# Exploring a nanobody against 6-carboxy-5,6,7,8-tetrahydropterin synthase

The target, from Bacillota: MFEIAVKTRFAAAHFLSGYKGPCASLHGHTWQVEVTFKGQNLDHSGMLLDFKEVKEKVRNIVDELDHVNLNDLTPFQKGGEDNPTAENLARYIYRRLKLEFSAHEPFVKITAVRVWESPDASASYLEE

The starting nanobody: EVQLVESGGGLVQAGGSLRLSCVASGITIEKKLMAWYRQPPGNERDWVATIVGDLTYYADSVKGRFTVSRDNAKNTLYLQMNSLEPEDTATYYCWDQRRRIWGQGTLVTVSS

Backbone model:
């Protein structure tokens, strides 16, 4: 019944293939990422997860996306199925982070990744 | 010194199969984002497949025919290529995305 969240940001460019409009041209954003975990039990120090560990693992994944053209990266590169939308970024980051926290899974689960393309618009990928 | 060395290329008939290997030295590839790219003759380098942890991603042109995998004990990345077509003719490269390091490439020729 406990929830924790961490936020981070990165700067990256993208464009949307097959889209008619300004988003079809390369442009940049400062993206915000929020990662949410849930669990029932605290450890003997009273923590669900150590924020230091959580921030480090989240930062390591997000750093791969920082200061790049997202269309040059898995899974968004030419020949792939996914445009680099906030929705697809959220799903990708979720799946990458799930690998990093799999050892905690009986007790703590990553439940959501939320990505803001701008301060007022976000998309989330949620645990099924 | 980090090196990626591809092998397993050669001549194969259409419909055939081939397994490429990429041996890494100077780094451990376990859990790392590793990819295969290919460069058809006279063309730009195209993405083929990516593996990171147990996640795999494939270009639409190879989905269902190619399988990327790794053997952590041998520090080796693999590309199993089935149902090869002449359009698959290219030099195949392995790629370490974080370090931006390419291998030397291995040539695959698919004859009709």
């Amino acid at each position: 019944m406990f929830e924790i969240a961490v936020k981070t940001r990165f700067a990256a460019a993208h464009f949307l293939s097959g889209y008619k409009g300004p988003c079809a041209s390369l442009h940049g954003h400062t993206w915000q990422v929020e990662v949410t975990f849930k669990g029932q039990n605290l450890d003997h120090s009273g923590m669900l997860l150590d924020f230091k560990e959580v921030k480090e693992k989240v930062r390591n994944i997000v750093d791969e996306l920082d200061h790049v053209n997202l269309n040059d990266l898995t899974p968004f590169q030419k020949g792939g199925e996914d445009n680099p939308t906030a929705e697809n970024l959220a799903r990708y980051i979720y799946r990458r982070l799930k690998l990093e926290f799999s050892a905690h899974e009986p007790f703590v689960k990553i439940t959501a990744v939320r990505v803001w393309e701008s301060p007022d618009a976000s998309a989330s990928y949620l645990e099924e | 010194e980090v090196q990626l060395v591809e092998s397993g290329g050669g001549l194969v008939q259409a419909g055939g199969s081939l397994r490429l290997s990429c041996v890494a030295s100077g780094i451990t590839i376990e859990k790392k984002l590793m990819a295969w790219y290919r460069q058809p003759p006279g063309n730009e380098r195209d993405w083929v497949a990516t593996i990171v942890g147990d996640l795999t991603y494939y270009a639409d042109s190879v989905k269902g025919r190619f399988t990327v995998s790794r053997d952590n004990a041998k520090n080796t990345l693999y590309l199993q290529m089935n149902s090869l077509e002449p359009e698959d003719t290219a030099t195949y490269y392995c790629w370490d995305q974080r370090r931006r390091i390419w291998g030397q490439g291995t040539l695959v020729t698919v004859s009709s």

The site combines helices with a loop that includes target Leu73, Thr74 and Pro75. The starting nanobody meets it mainly through CDR2, its second binding loop, and nearby framework residues. Numbering is sequential along each chain.

All structures and binding effects here are computed, and none has been tested experimentally. Each mutant is built on the running best, initially the starting nanobody.

## Tyr57 to Leu

Changing Tyr57 to Leu gives a far looser predicted binder than the running best. The tyrosine rests against target Thr74, Pro75 and Tyr92, while the mutant has no reliable placement. Leucine probably cannot replace the broad, flat ring.

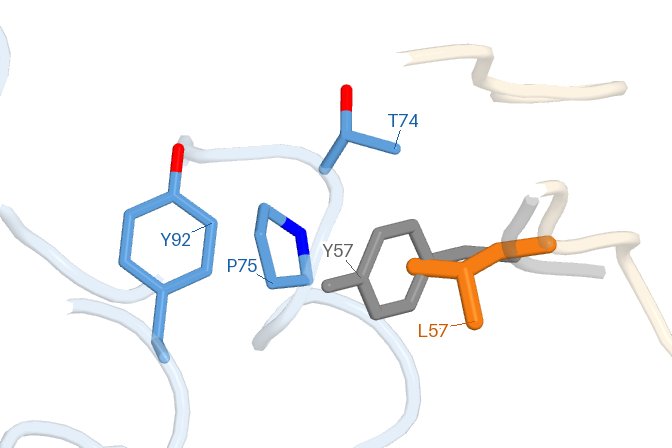
Tyr57 to Leu, with the old side chain gray, the new one orange, and target Thr74, Pro75 and Tyr92 blue. Throughout, dashed lines are the polar contacts of just the one model drawn; the discussion ignores those that don't recur across predictions.

## Thr50 to Asp

Thr50 to Asp appears highly unfavorable to modeled binding. The threonine touches and hydrogen-bonds to target Thr74, but with aspartate the complex becomes uncertain. Burying a charge in place of a neutral hydroxyl may be costly.

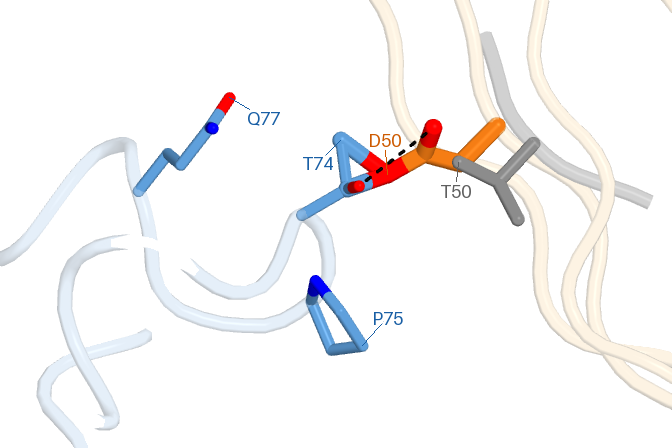
Thr50 to Asp, beside target Thr74, Pro75 and Gln77.

## Tyr57 to Ile

Predicted binding deteriorates sharply after Tyr57 to Ile. No dependable arrangement replaces the ring's contacts with target Thr74, Pro75 and Tyr92. Together with the leucine result, this suggests that hydrophobicity alone is insufficient here.

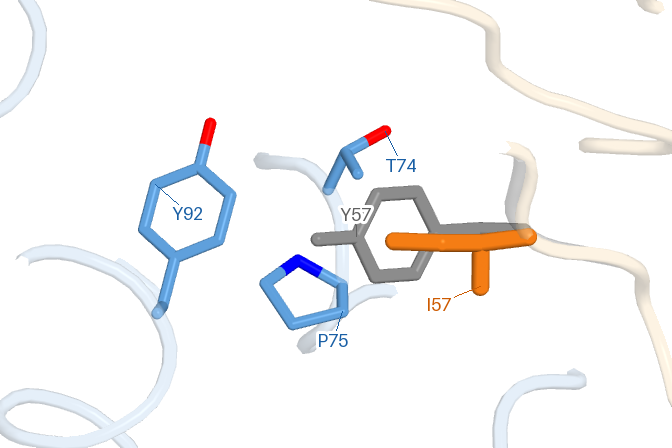
Tyr57 to Ile, overlaid on the earlier pose with target Thr74, Pro75 and Tyr92.

## Gly53 to Arg

With Gly53 to Arg, computed binding goes down steeply. The glycine only grazes target Leu99, and the mutant cannot be placed with confidence. A long, positive side chain may be unwelcome near target Arg95 and Arg96.

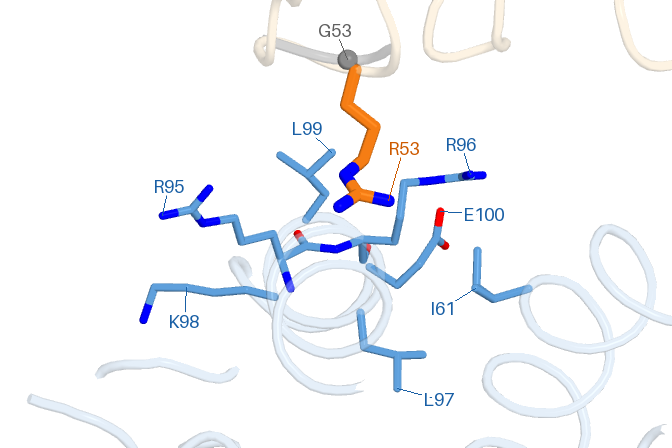
Gly53 to Arg, overlaid on the earlier pose near target Arg95, Arg96 and Leu99.

## Leu55 to Met

Between Leu55 to Met and the running best, the predicted advantage goes to the mutant. Leucine lies against target Arg95, Arg96 and Leu99, whereas the more flexible methionine has no consistent partner. These contacts do not explain the gain. Met55 is carried forward.

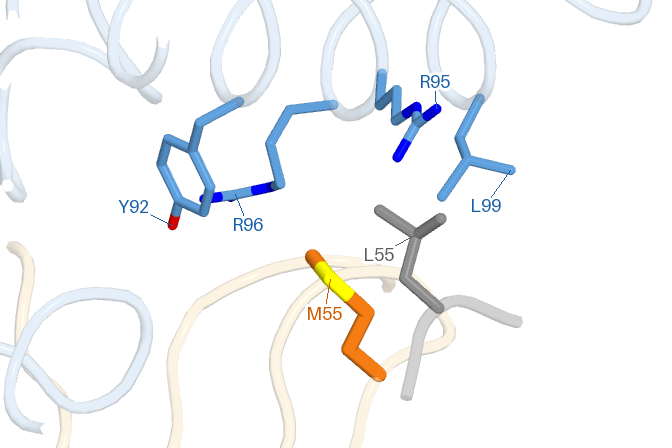
Leu55 to Met, with target Tyr92, Arg95, Arg96 and Leu99.

## Lys32 to Ser

One would expect the Lys32 to Ser mutant to bind far more weakly than the running best. This CDR1 lysine only brushes target Glu64 and Arg96, and serine makes no lasting contact.

Its neighbors are affected more. Despite some new packing elsewhere, binder Lys31 loses hydrogen bonds to target Arg96 and Leu99, and binder Leu33 loses one to target Glu64. A long side chain at position 32 may help hold CDR1 in place.

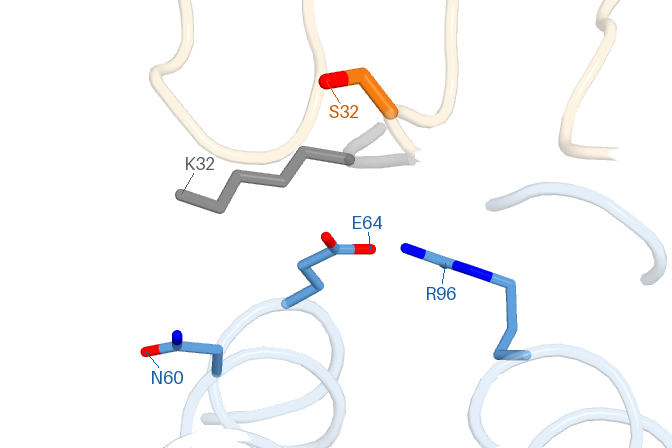
Lys32 to Ser, near target Asn60, Glu64 and Arg96.

## Leu33 to Phe

The change under evaluation is Leu33 to Phe, and it yields a tighter predicted binder. Both residues touch target Glu64 and Leu73 and hydrogen-bond to Glu64 through their own backbone. The larger ring plausibly fills the same space better. Phe33 joins the running best.

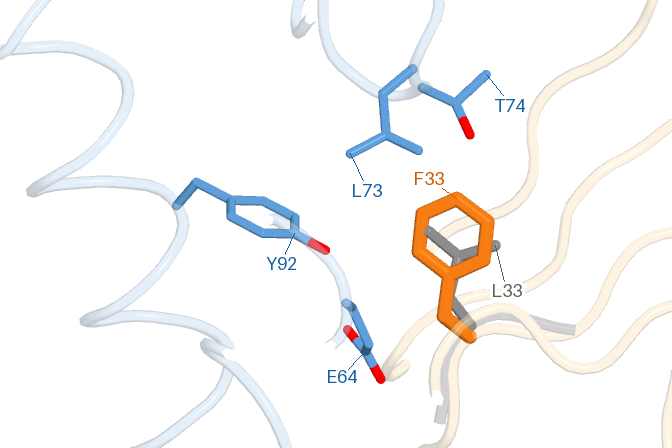
Leu33 to Phe, with target Glu64, Leu73, Thr74 and Tyr92.

## Tyr57 to Leu and Arg100 to Lys

Placed together in the running best, Tyr57 to Leu and Arg100 to Lys seem very unfavorable to computed binding. Beforehand, the tyrosine contacts target Thr74, Pro75 and Gly79, while the CDR3 arginine hydrogen-bonds to the backbone of target Asp63 and Asp66. Afterward, no convincing complex emerges. Leu57 is damaging alone in the starting design, so the lysine's effect is unknown.

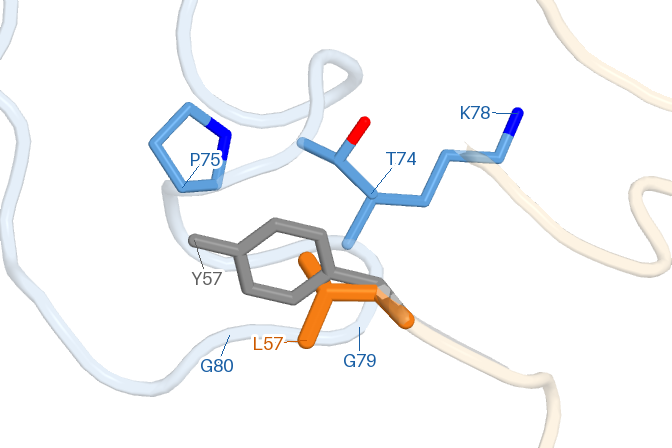
Tyr57 to Leu, overlaid on the earlier pose near target Thr74, Pro75 and Gly79.

## Lys31 to Asn and Lys32 to Arg

Modeled binding improves after Lys31 to Asn and Lys32 to Arg. Position 31 keeps its backbone hydrogen bond to target Arg96 and its packing against Leu99, but trades a hydrogen bond to the Leu99 backbone for one to target Glu100. Arg32, still long and positive, only skims the target.

Meanwhile, binder Arg98 moves its salt bridge from target Asp63 to Glu64. Neither change can be credited separately, and both are kept.

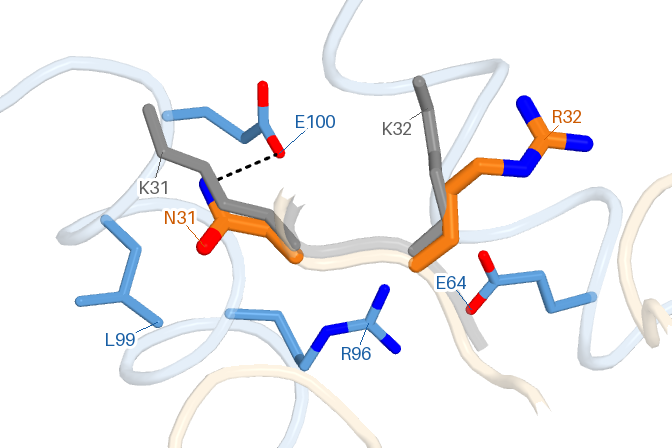
Lys31 to Asn and Lys32 to Arg, with target Glu64, Arg96, Leu99 and Glu100.

## Phe33 to Pro and Arg98 to Lys

With Phe33 to Pro and Arg98 to Lys, predicted binding drops a long way. Phenylalanine's contacts with target Glu64, Leu73 and Pro75 give way to a proline contact with Arg96. Lysine keeps the arginine's charge but loses its salt bridge, scarcely reaching target Glu64.

The nanobody also shifts, and its Asn31 loses the hydrogen bond to target Arg96. Proline may distort CDR1, though either change could be responsible.

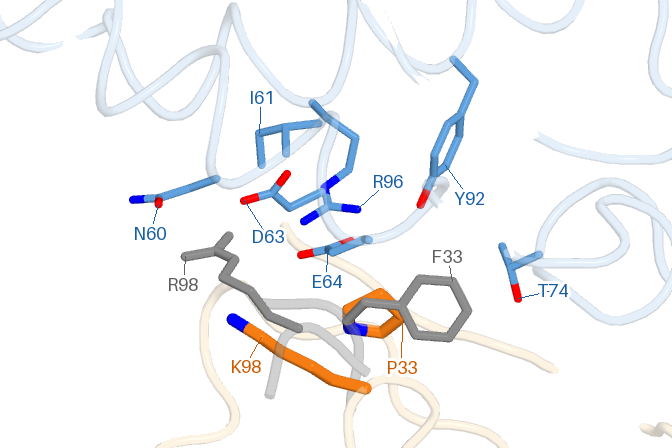
Phe33 to Pro and Arg98 to Lys, near target Asn60, Glu64 and Arg96.

## Gly53 to Tyr and Asp54 to Phe

Against the pair Gly53 to Tyr and Asp54 to Phe, the running best holds the predicted advantage. Both original residues hardly meet the target. Tyr53 now leans on target Leu99, Phe54 finds no stable contact, and CDR1 gains hydrogen bonds. The contacts leave the decline unexplained, although replacing glycine might strain the CDR2 turn.

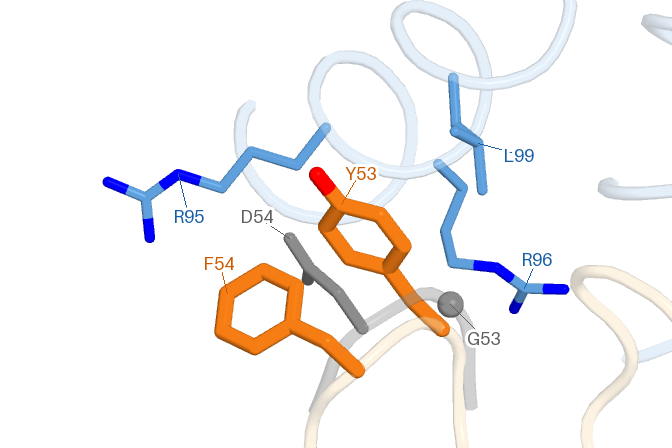
Gly53 to Tyr and Asp54 to Phe, with target Arg95, Arg96 and Leu99.

## Gln97 to Tyr

The Gln97 to Tyr mutant is expected to bind much more weakly than the running best. This CDR3 glutamine sits against target Glu64 and hydrogen-bonds to its backbone. Tyrosine contacts target Leu73 instead, apparently a poor exchange for a well-placed amide.

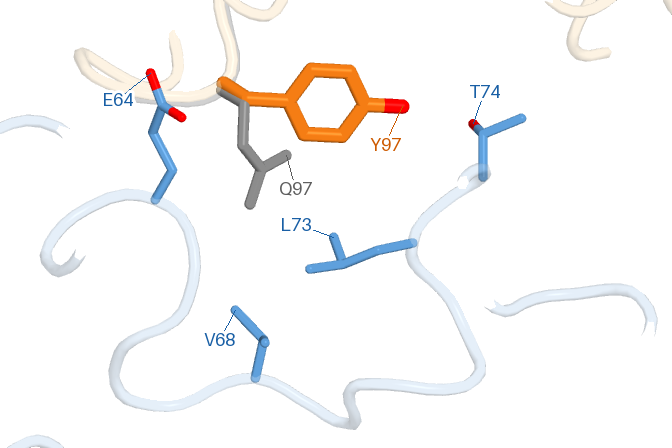
Gln97 to Tyr, with target Glu64, Val68, Leu73 and Thr74.

## Gln97 to Phe

Changing Gln97 to Phe produces a far looser binder in the predictions. The ring touches both target Glu64 and Leu73 but cannot make glutamine's hydrogen bond. Both aromatic mutants lack that bond, suggesting it matters more than added hydrophobic contact.

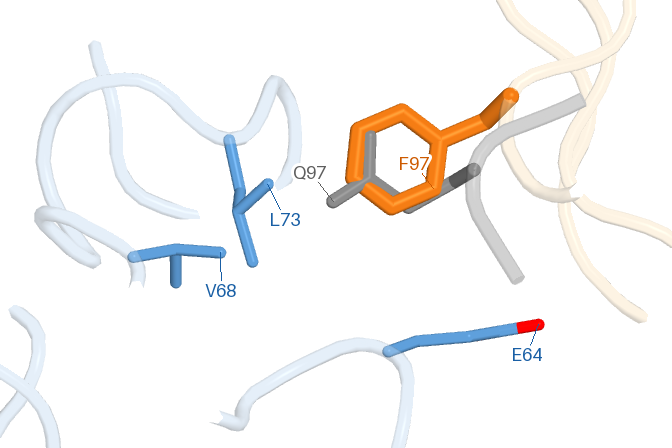
Gln97 to Phe, with target Glu64, Val68 and Leu73.

## Tyr57 to Phe

Tyr57 to Phe seems to make little difference to modeled binding. Either ring lies against target Thr74 and Pro75. Given the leucine and isoleucine results, the aromatic ring appears important and the hydroxyl dispensable. The running best retains tyrosine.

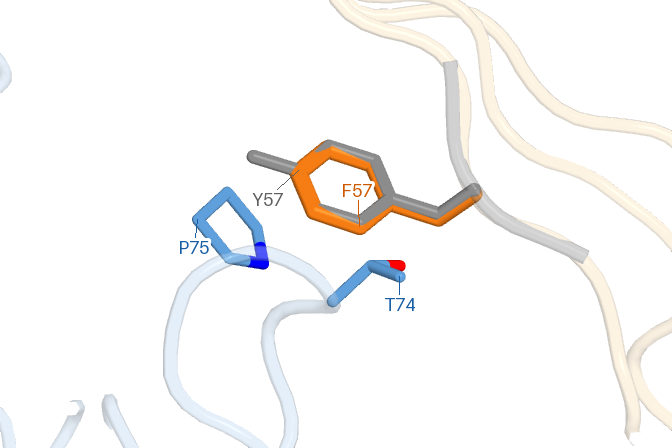
Tyr57 to Phe, beside target Thr74 and Pro75.

## Arg98 to Glu

Computed binding deteriorates after Arg98 to Glu. Arginine forms a salt bridge with target Glu64 and a hydrogen bond to the backbone of target Asn60. Glutamate still touches both but makes neither bond, and its negative charge probably repels nearby target Asp63.

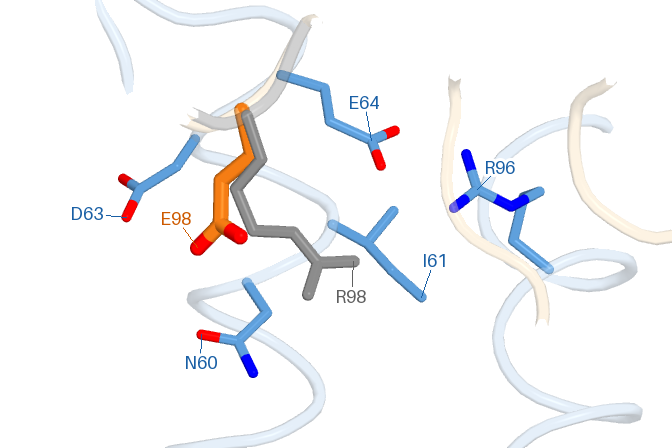
Arg98 to Glu, near target Asn60, Asp63, Glu64 and Arg96.

## Asn31 to Ala and Arg98 to His

With Asn31 to Ala and Arg98 to His, predicted binding goes down. Alanine keeps the backbone hydrogen bond to target Arg96 but loses the contacts with Leu99 and Glu100. Histidine, shorter and mostly neutral, touches target Asn60 and Asp63 without arginine's salt bridge or hydrogen bond. Either set of losses could account for the decline.

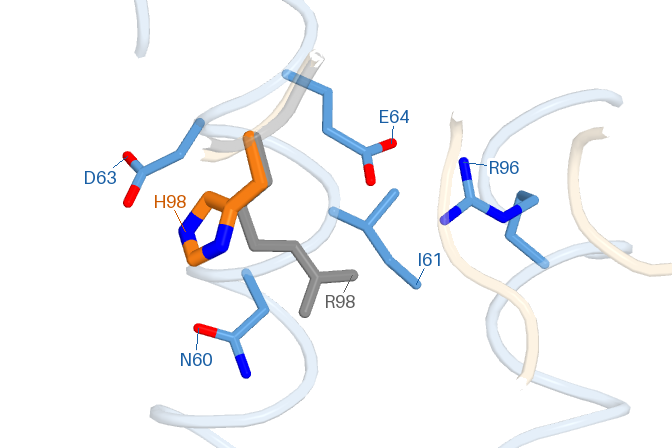
Arg98 to His, near target Asn60, Asp63, Glu64 and Arg96.

## What this target wants from a binder

The best design combines Leu55 to Met, Leu33 to Phe, Lys31 to Asn and Lys32 to Arg, and is predicted to bind far better than the starting nanobody.

Its sequence: EVQLVESGGGLVQAGGSLRLSCVASGITIENRFMAWYRQPPGNERDWVATIVGDMTYYADSVKGRFTVSRDNAKNTLYLQMNSLEPEDTATYYCWDQRRRIWGQGTLVTVSS

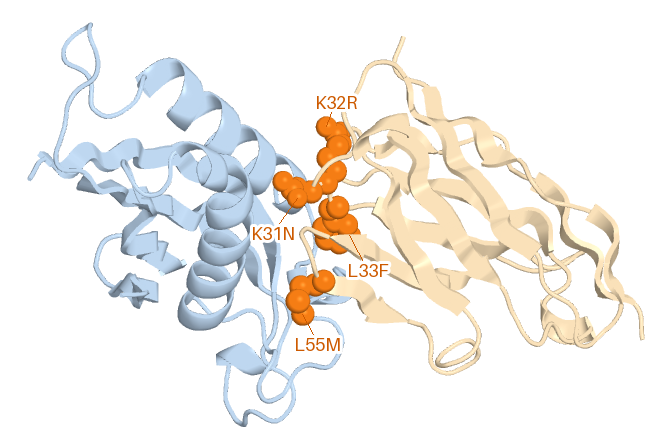
The final complex, with the target pale blue, the binder pale orange and the changed side chains as orange spheres.

Along the target's loop, the predictions favor aromatic rings: Phe at binder position 33 against Leu73 and Pro75, and Tyr or Phe at 57 against Thr74 and Pro75. The binder's small, neutral Thr50 adds a hydrogen bond there.

Around target Asp63 and Glu64, they favor hydrogen-bond donors and positive charge, supplied by binder Gln97, Arg98 and Arg100, though Arg100 is never changed alone. Near target Arg96 to Glu100, they favor binder Asn31 paired with a long, positive Arg32. Met is preferred to Leu at binder position 55, for reasons the contacts leave open.

The predictions argue against Leu or Ile at binder position 57, Asp at 50, Glu at 98, Ser at 32 and aromatic rings at 97. Bulky replacements for binder Gly53 also look risky, as does Pro33 combined with Lys98.